Swaps in a nanobody against the ribosomal-processing protease Prp

The surface the binder covers on its target is a mixed one: a helix with both charged and greasy side chains, a run of edge-like strand that offers valines, isoleucine and exposed backbone, and a few basic and polar residues around them. The target is the ribosomal-processing cysteine protease Prp from Lentilactobacillus parabuchneri, and the binder is a nanobody, which reaches it mainly through three variable loops. Structures and outcomes here are all computed, not measured, so real binding may turn out differently.

Target, Prp: MIQIQVNRTRKTTTIRLWGHSGLASYGHDIVCSAISIMMAQLRDYLSCAEAKDDGSEVSIVAKNLDTGDERLIEAFIGTALQVEAQYPKNVKVVIVHDG
Starting nanobody, the first template: QVQLVESGGGLVQAGGSLRLSCAASGFIFSYSVIWWYRQAPGKEREWVAAILTEYDRTWYADSVKGRFTISRDNAKNTVYLQMNSLKPEDTAVYYCNVRESTPDGSSYDYWGQGTQVTVSA

Predicted structure:
């Protein structure tokens, strides 16, 4: 199962991606490709973001969010929820606000 | 200590309306994402709607867009699901959910007991 976690604070948003889909079929490739493109959009279009990939986890840390950045994060969340809806055994989205 | 209690389910004819409530406690409601899920007999649980309570931002499954509206009342720590133009396919147990992360980066789901919605033809 691919895990997508969006952790929101007042000043930062952290998006973390880890895990494996658990599919042995071609459906795995489509889900991984969709999520990879969604992560690349955040990395490339957020105004102040740092991305890391340690081989087991990909993370994006965004700071100093403006209105445009918030709309990008909202679009990411909405699209990730739709991917989970189609592939509920392979993707889990968690959105957490820690104050 | 997290508690979620659903109410408002019942039997309704196709084309009718119901309003579900989710009373929440034990977490910071005004800075949360609250989910509605449903599960029909013999089927897997599916998400229906979500609300980011801080910004009053909402998302819907394609199957319910334009018919269902999620909303919140921060003073009552309550989330609502207004369900209009109900179809027999909407028959399910409806659950609300909040997801919290643990310090080690994993997550935990808190579920209510659910409320039955039955839509007759």

In the starting model, the binder's Arg57 pairs with the target's Glu74, Arg99 with Glu84 and Asp109 with Lys92. Between these charged pairs, Val33 rests on the target's Ile95, Trp35 on Leu81, and Tyr31 on His97. Each step below is compared with the template, the best design so far.

The first step makes two swaps, p.Tyr31Gln in the first loop and p.Leu52Gly in the second. Predicted binding is reduced, and the template stays. Tyr31 lies against the target's His97, while Leu52 has no steady contact. The model does not place either new side chain reliably. Losing an aromatic ring beside His97 may matter, but the swaps came together.

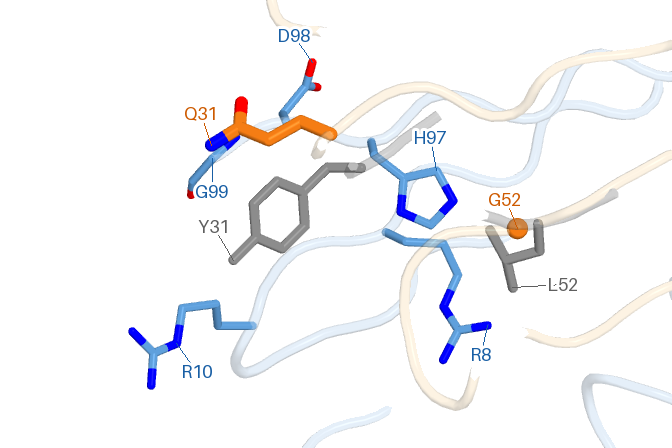
Close-up of p.Tyr31Gln and p.Leu52Gly near the target's Arg8, Arg10, His97, Asp98 and Gly99, with the old side chains gray, the new ones orange and the target's residues blue. In every panel, a dashed line is a polar contact in that particular model; the text goes by what most predictions agree on, which may be fewer bonds.

The next step combines p.Trp35Gly in the first loop with p.Tyr55Asn in the second. By the model, this variant is less likely to bind, and the template is kept. Trp35 covers the target's Leu81, and Tyr55 only grazes Arg8. Glycine has no side chain to cover a leucine, which is a plausible cause, though the placement of the variant is uncertain.

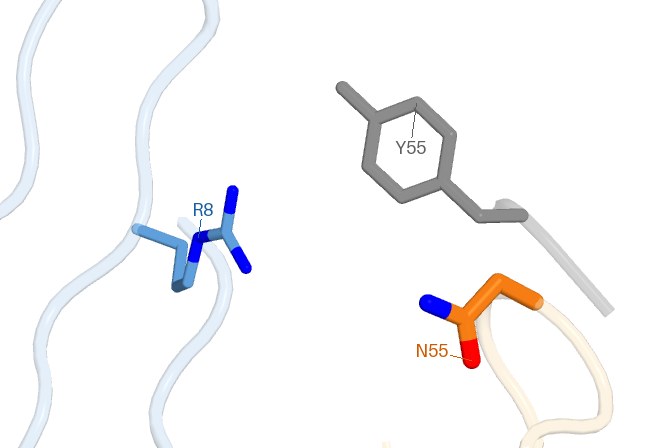
Close-up of p.Tyr55Asn beside the target's Arg8.

Now p.Arg57Phe in the second loop is paired with p.Gly105Tyr in the third. Predicted binding is reduced again, so the template does not change. Arg57 forms a salt bridge with the target's Glu74, despite sitting near the like-charged Arg71; Gly105 lightly meets Gln5, Arg16 and Trp18. Phenylalanine cannot pair with an acid, which probably contributes, but the new contacts are not resolved.

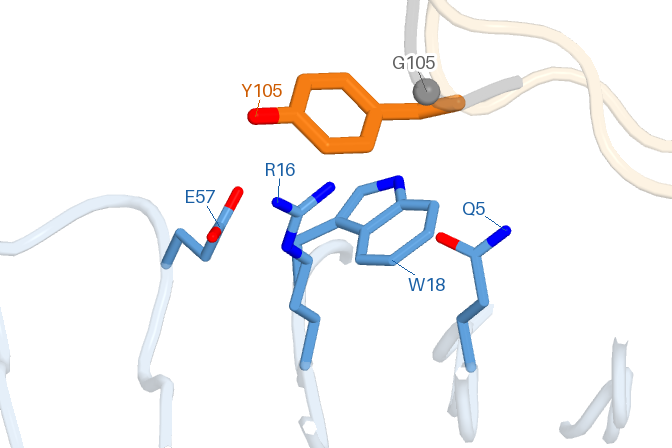
Close-up of p.Gly105Tyr near the target's Gln5, Arg16, Trp18 and Glu57.

Two small swaps in the third loop follow, p.Ser101Thr and p.Ser106Thr. Predicted binding is unchanged, and the template stays as it was. Residue 101 rests on the target's Val96 with either side chain, and residue 106 has no steady contact before or after. Each swap adds one methyl group and keeps the hydroxyl, so a flat result is unsurprising.

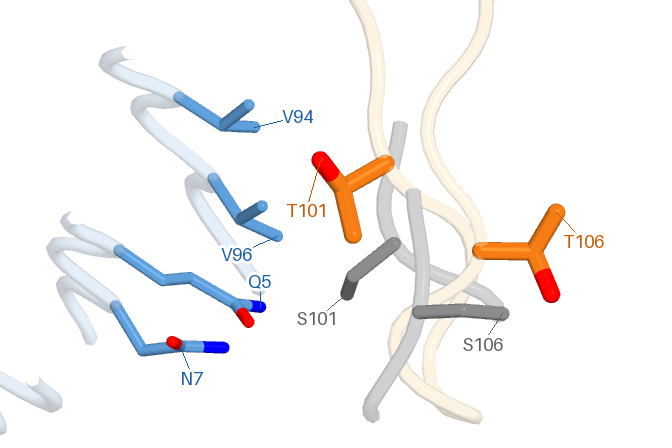
Close-up of p.Ser101Thr and p.Ser106Thr near the target's Gln5, Asn7, Val94 and Val96.

This step joins p.Leu52Glu in the second loop to p.Arg99Tyr in the third. Predicted binding is greatly reduced, and the template is retained. Arg99 holds a salt bridge to the target's Glu84 and a hydrogen bond to the backbone of Val93. Tyrosine lacks the positive charge, so that salt bridge cannot form. With neither new side chain placed reliably, the share due to Glu52 is unknown.

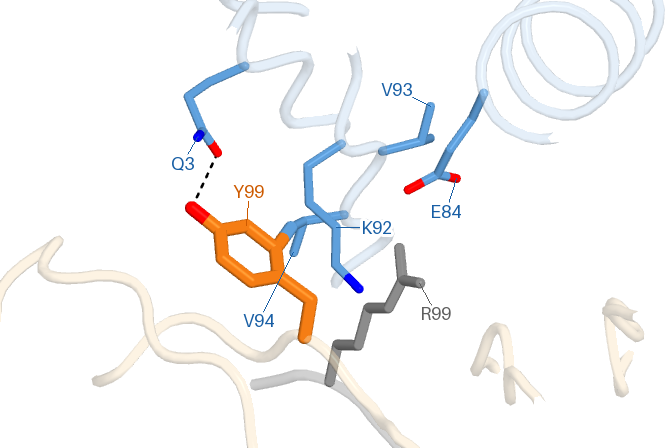
Close-up of p.Arg99Tyr near the target's Gln3, Glu84, Lys92, Val93 and Val94.

Next come p.Trp35Leu in the first loop and p.Arg99Gln in the third. Predicted binding is greatly improved, and the pair is carried forward as the new template. Leu35 touches the target's Leu81 only lightly. Gln99 gives up the salt bridge to Glu84, but lies on Val94 and bonds to the backbone of Ile95. Elsewhere, Tyr31 gains Gly99, Glu44 gains Pro88 and Trp47 gains Gln82, while Trp59 loses Leu81. Glutamine can plausibly serve the strand backbone without needing an acidic partner, but neither swap can be credited alone.

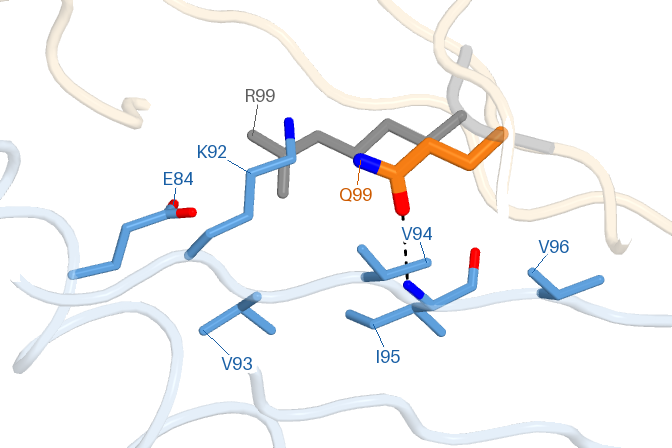
Close-up of p.Arg99Gln near the target's Glu84, Lys92, Val93, Val94, Ile95 and Val96.

From this template, p.Ala50Phe in the second loop is tried with p.Asp109Ser in the third. The variant is much less likely to bind, by the model, and is set aside. Phe50 gains contact with the target's Gly78, Leu81 and Gln82, yet the whole binder shifts. Ser109 loses the salt bridge to Lys92, Val33 leaves Ile95, and Tyr37 loses its hydrogen bond to Glu84. The far larger phenylalanine may force the shift, so more local contact does not mean a better interface.

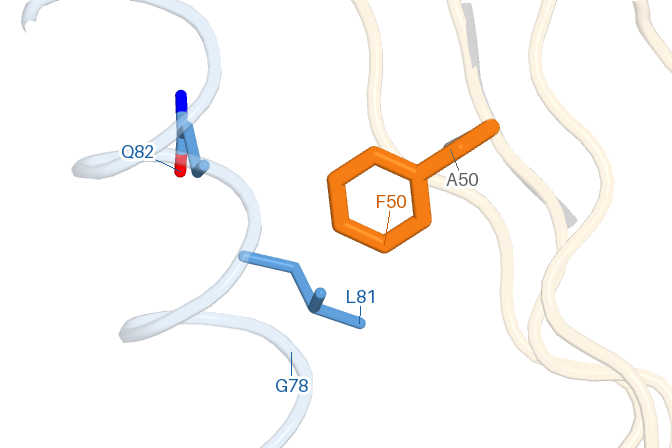
Close-up of p.Ala50Phe near the target's Gly78, Leu81 and Gln82, with the old binder laid onto the new pose.

Two large aromatics enter the third loop, p.Ser101Trp and p.Gly105Tyr. Predicted binding is greatly reduced, and the template holds. In it, Ser101 hydrogen-bonds to the target's Asn7, and the backbone of Gly105 bonds to Arg16. Neither replacement is placed with confidence. Added bulk where two small residues fit is a likely problem, though the swaps cannot be separated.

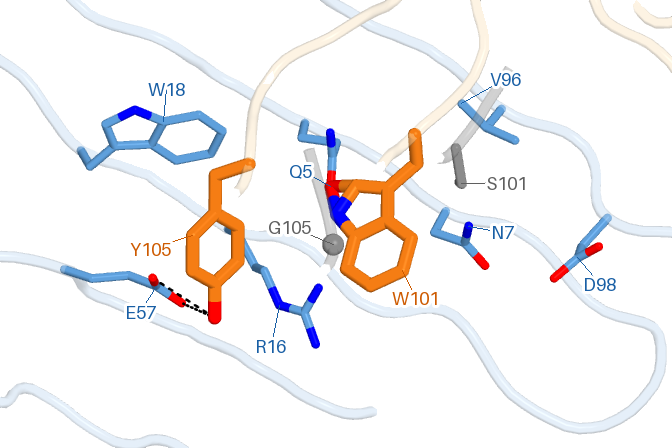
Close-up of p.Ser101Trp and p.Gly105Tyr near the target's Gln5, Asn7, Arg16, Trp18, Glu57, Val96 and Asp98.

The following step makes p.Arg57Tyr in the second loop and p.Ser107Thr in the third. Predicted binding falls greatly, and the template remains. Tyr57 still lies on the target's Glu74 but no longer forms the salt bridge, and Tyr55 loses its hydrogen bond to Arg8. Thr107 keeps the contact with Val94. The lost charge pair is the clearest change, and it suggests that touching Glu74 is not enough.

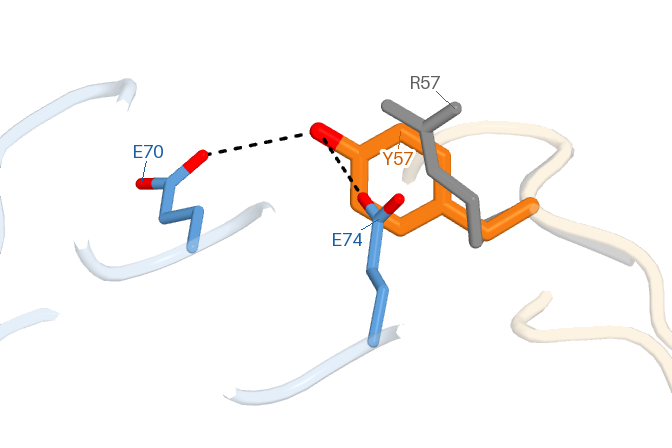
Close-up of p.Arg57Tyr near the target's Glu70 and Glu74.

Here p.Val33Leu in the first loop accompanies p.Gly105Tyr in the third. Predicted binding is reduced, and the template is unchanged. Leu33 still rests on the target's Ile95, as valine does. At 105, the backbone hydrogen bond to Arg16 disappears, leaving Tyr105 with light contact to Gln5 and Arg16. That loss fits the result, but a poorer fit of leucine cannot be excluded.

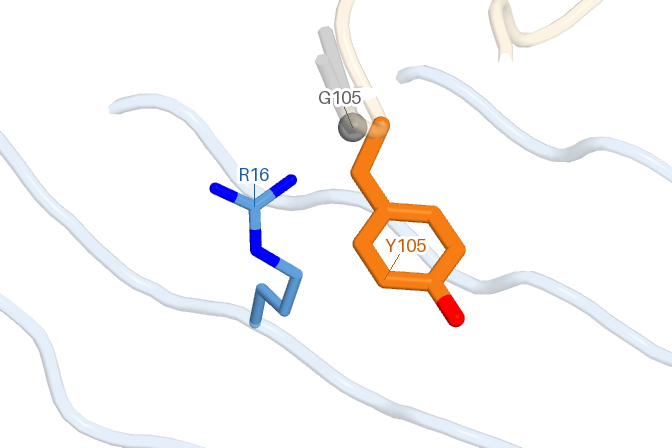
Close-up of p.Gly105Tyr near the target's Arg16.

The third loop changes twice in this step, with p.Gln99Trp and p.Ser101Thr. Predicted binding is improved, and both swaps enter the template. Trp99 covers the target's Lys92 and Val94 but gives up the bond to the backbone of Ile95. Thr101 trades Asn7 for a hydrogen bond to Asp98. Tyr31 gains Arg10 and Ser107 gains Gln5, while Asp109 loses its salt bridge to Lys92. Contacts are exchanged, not simply added, and they do not show which swap helps.

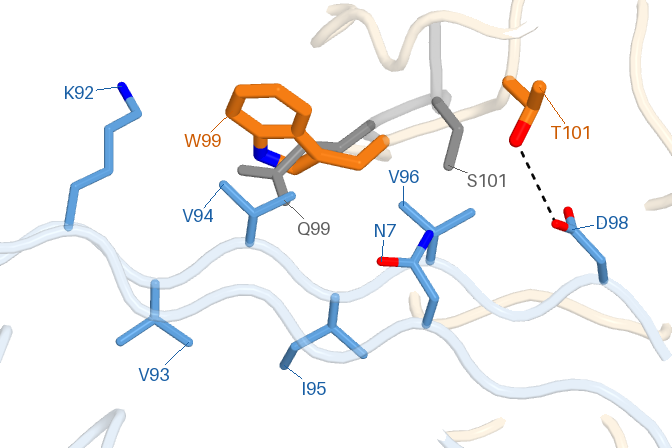
Close-up of p.Gln99Trp and p.Ser101Thr near the target's Asn7, Lys92, Val93, Val94, Ile95, Val96 and Asp98.

On this template, p.Glu100Asp is joined by p.Ser107Ala, both in the third loop. The variant is less likely to bind, by the model, and goes no further. Glu100 sits near the like-charged Asp98 of the target; Asp100 instead brushes Val96. Ala107 cannot make the hydrogen bond that Ser107 has with Gln5, a likely cost, even though Thr101 gains contact with Val96.

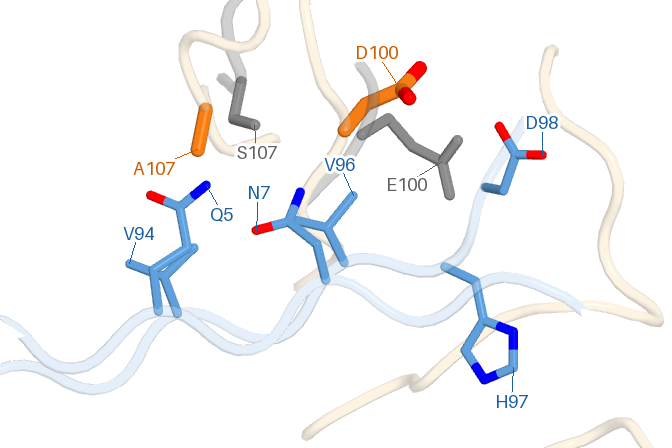
Close-up of p.Ser107Ala and p.Glu100Asp near the target's Gln5, Asn7, Val94, Val96, His97 and Asp98.

Next are p.Leu35Ile in the first loop and p.Trp59Thr in the second. Predicted binding is greatly reduced, and the template stands. Leu35 covers the target's Leu81. Trp59 lies along Glu74, Ile77 and Gly78, and its side chain bonds to the backbone of Glu74. Threonine is far too small to cover the same stretch of helix, which probably hurts, but the position of the variant is unsettled.

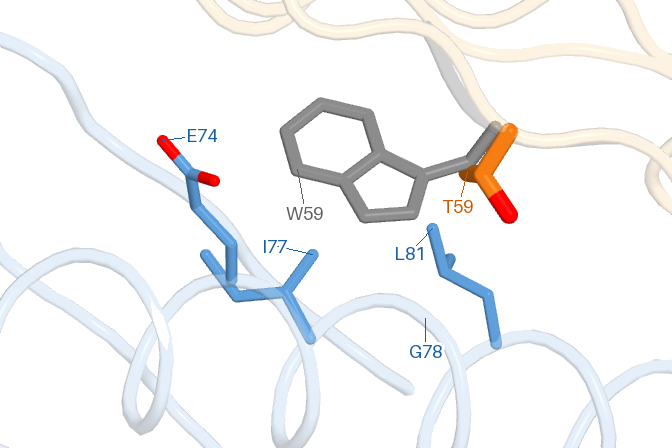
Close-up of p.Trp59Thr near the target's Glu74, Ile77, Gly78 and Leu81, with the variant laid onto the earlier design's pose.

The second loop then takes p.Ala50Ser and p.Leu52Trp. Predicted binding drops greatly, and the template is kept. Ala50 just reaches the target's Leu81, and Leu52 lies against His97. The model finds no dependable place for the replacements, so the contacts leave the size of the drop unexplained.

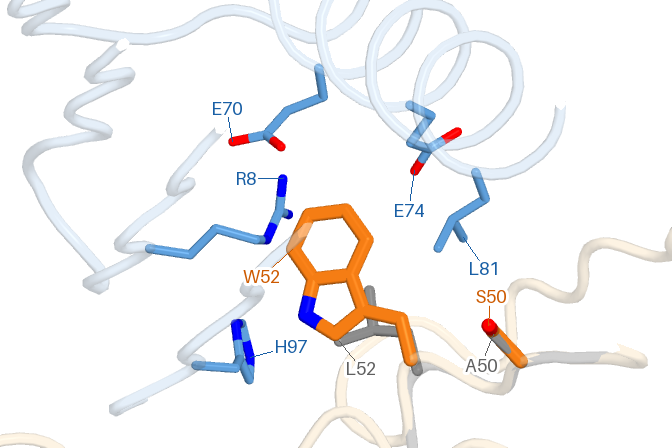
Close-up of p.Leu52Trp and p.Ala50Ser near the target's Arg8, Glu70, Glu74, Leu81 and His97, with the variant laid onto the earlier design's pose.

Two conservative swaps share the first loop, p.Val33Ile and p.Leu35Ile. Even so, predicted binding is greatly reduced, and the template does not move. Val33 meets the target's Ile95 and Leu35 meets Leu81. All the side chains involved are greasy, so polarity cannot be the reason; a sensitivity to shape is possible, but the contacts do not establish it.

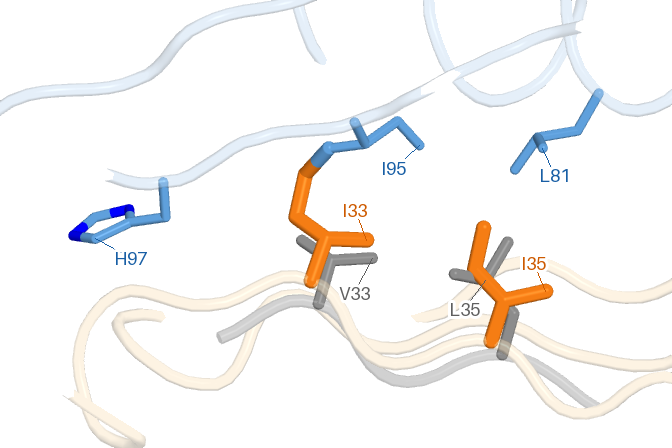
Close-up of p.Val33Ile and p.Leu35Ile near the target's Leu81, Ile95 and His97.

This step sets p.Ser32Leu in the first loop beside p.Leu52Asp in the second. The result is much less likely to bind, by the model, and the template survives. Ser32 skims the target's His97, and Leu52 rests on the same residue. Aspartate is charged and cannot replace leucine's greasy contact, a probable part of the loss; the effect of Leu32 is not isolated.

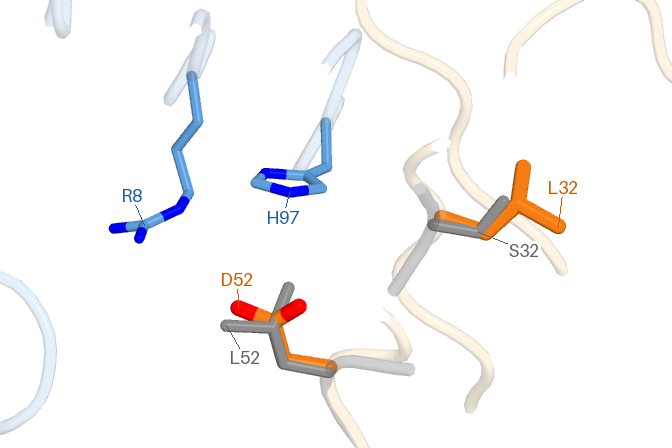
Close-up of p.Leu52Asp and p.Ser32Leu near the target's Arg8 and His97, with the variant laid onto the earlier design's pose.

Residue 99 changes again, with p.Trp99Gln alongside p.Glu100Asp. Predicted binding is improved, and this pair becomes part of the template. Gln99 bonds to the backbone of the target's Val93 and Ile95 and lies on Val94. Asp100 lightly touches Val94 and Val96, away from the earlier clash of charge with Asp98. The backbone of Gly105 bonds to Gln5 and Arg16, and Ser107 meets Val94, while Tyr31 loses Arg10 and Leu35 loses its firm contact with Leu81. The polar bonds to the strand may outweigh these losses, but the two swaps are not separated.

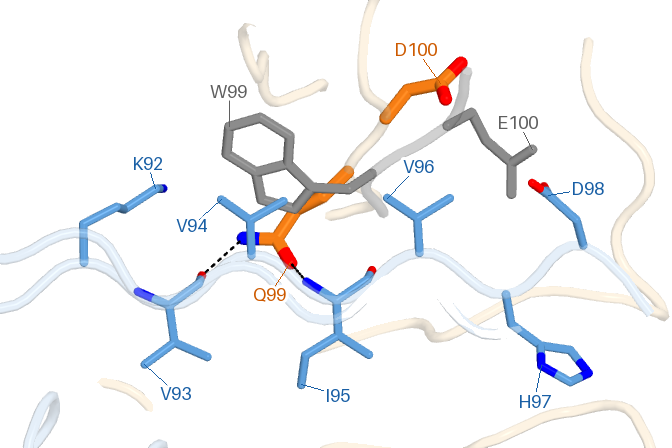
Close-up of p.Trp99Gln and p.Glu100Asp near the target's Lys92, Val93, Val94, Ile95, Val96, His97 and Asp98.

Both partners of the charged pairs are altered next, by p.Arg57Asp in the second loop and p.Asp109Ser in the third. Predicted binding is greatly reduced, and the template stays. Arg57 has its salt bridge with the target's Glu74, and Asp109 has one with Lys92. Asp57 would put a negative charge near Glu74, and serine carries no charge to pair with lysine, so both swaps plausibly hurt.

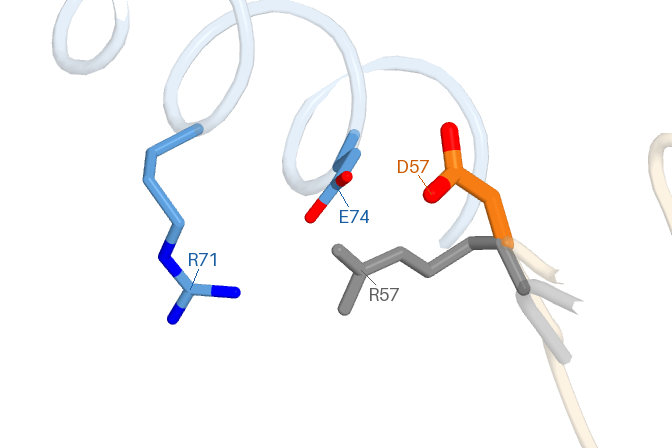
Close-up of p.Arg57Asp near the target's Arg71 and Glu74.

The last step brings p.Leu35Tyr in the first loop and p.Thr101Asn in the third. Predicted binding is greatly reduced, and the template is final. Tyr35 only skims the target's Leu81 and Ile95. Asn101 loses the firm contact with Gln5 and the hydrogen bond to Asn7. Glu54 gains His97, but Tyr37 lets go of Glu84 and Glu44 of Pro88. These losses fit the drop without assigning it to one swap.

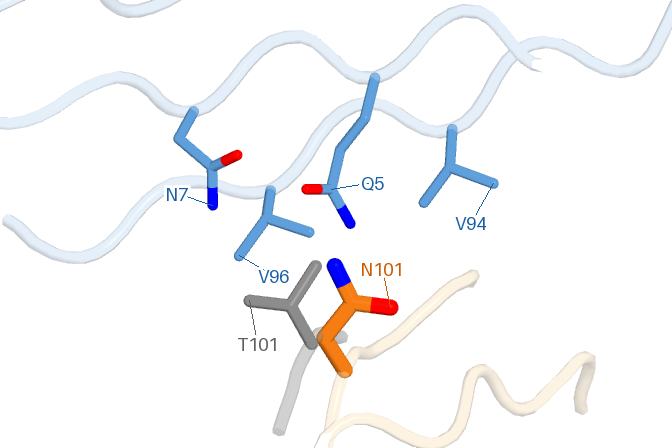
Close-up of p.Thr101Asn near the target's Gln5, Asn7, Val94 and Val96.

The best design therefore differs from the start by p.Trp35Leu, p.Arg99Gln, p.Glu100Asp and p.Ser101Thr, and its predicted binding is greatly improved over the start.

Final nanobody: QVQLVESGGGLVQAGGSLRLSCAASGFIFSYSVILWYRQAPGKEREWVAAILTEYDRTWYADSVKGRFTISRDNAKNTVYLQMNSLKPEDTAVYYCNVQDTTPDGSSYDYWGQGTQVTVSA

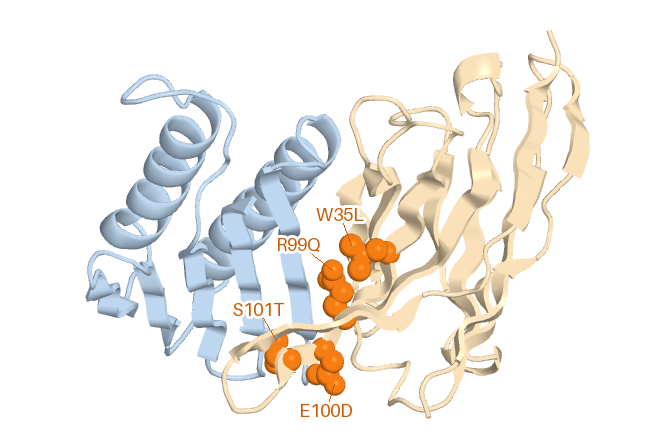
The whole final complex, with the target pale blue, the binder pale orange and the side chains that differ from the start shown as orange spheres.

What the predictions favor on this target is a binder that matches charge at the edges and stays compact in between. Position 57 wants arginine to pair with the target's Glu74: phenylalanine, tyrosine and aspartate all came with losses. Position 109 favors aspartate facing Lys92, although one improved step lost that pair for a time. At 59, tryptophan covers the helix around Glu74, Ile77 and Gly78, and its one replacement, threonine, came with a large loss.

The greasy positions look narrow. Valine at 33 suits Ile95, and leucine at 35 is favored over the glycine, isoleucine and tyrosine tried there. Leucine at 52 lies on His97, where glycine, acids and tryptophan all did worse. Alanine at 50 is best left small, and tyrosine at 31 is worth keeping. Each of these swaps had a partner, so the individual costs remain uncertain.

In the third loop, glutamine at 99 can bond to the strand backbone at Val93 and Ile95, though tryptophan also appeared in an improved step. Threonine at 101 reaches Gln5 and Asn7, and glycine at 105 leaves its backbone free to bond with Gln5 and Arg16. Serine at 107 is favored over the alanine and threonine tried. The things to avoid are bulky aromatics at 50, 101 and 105, loss of the charge at 57, and acids at 52.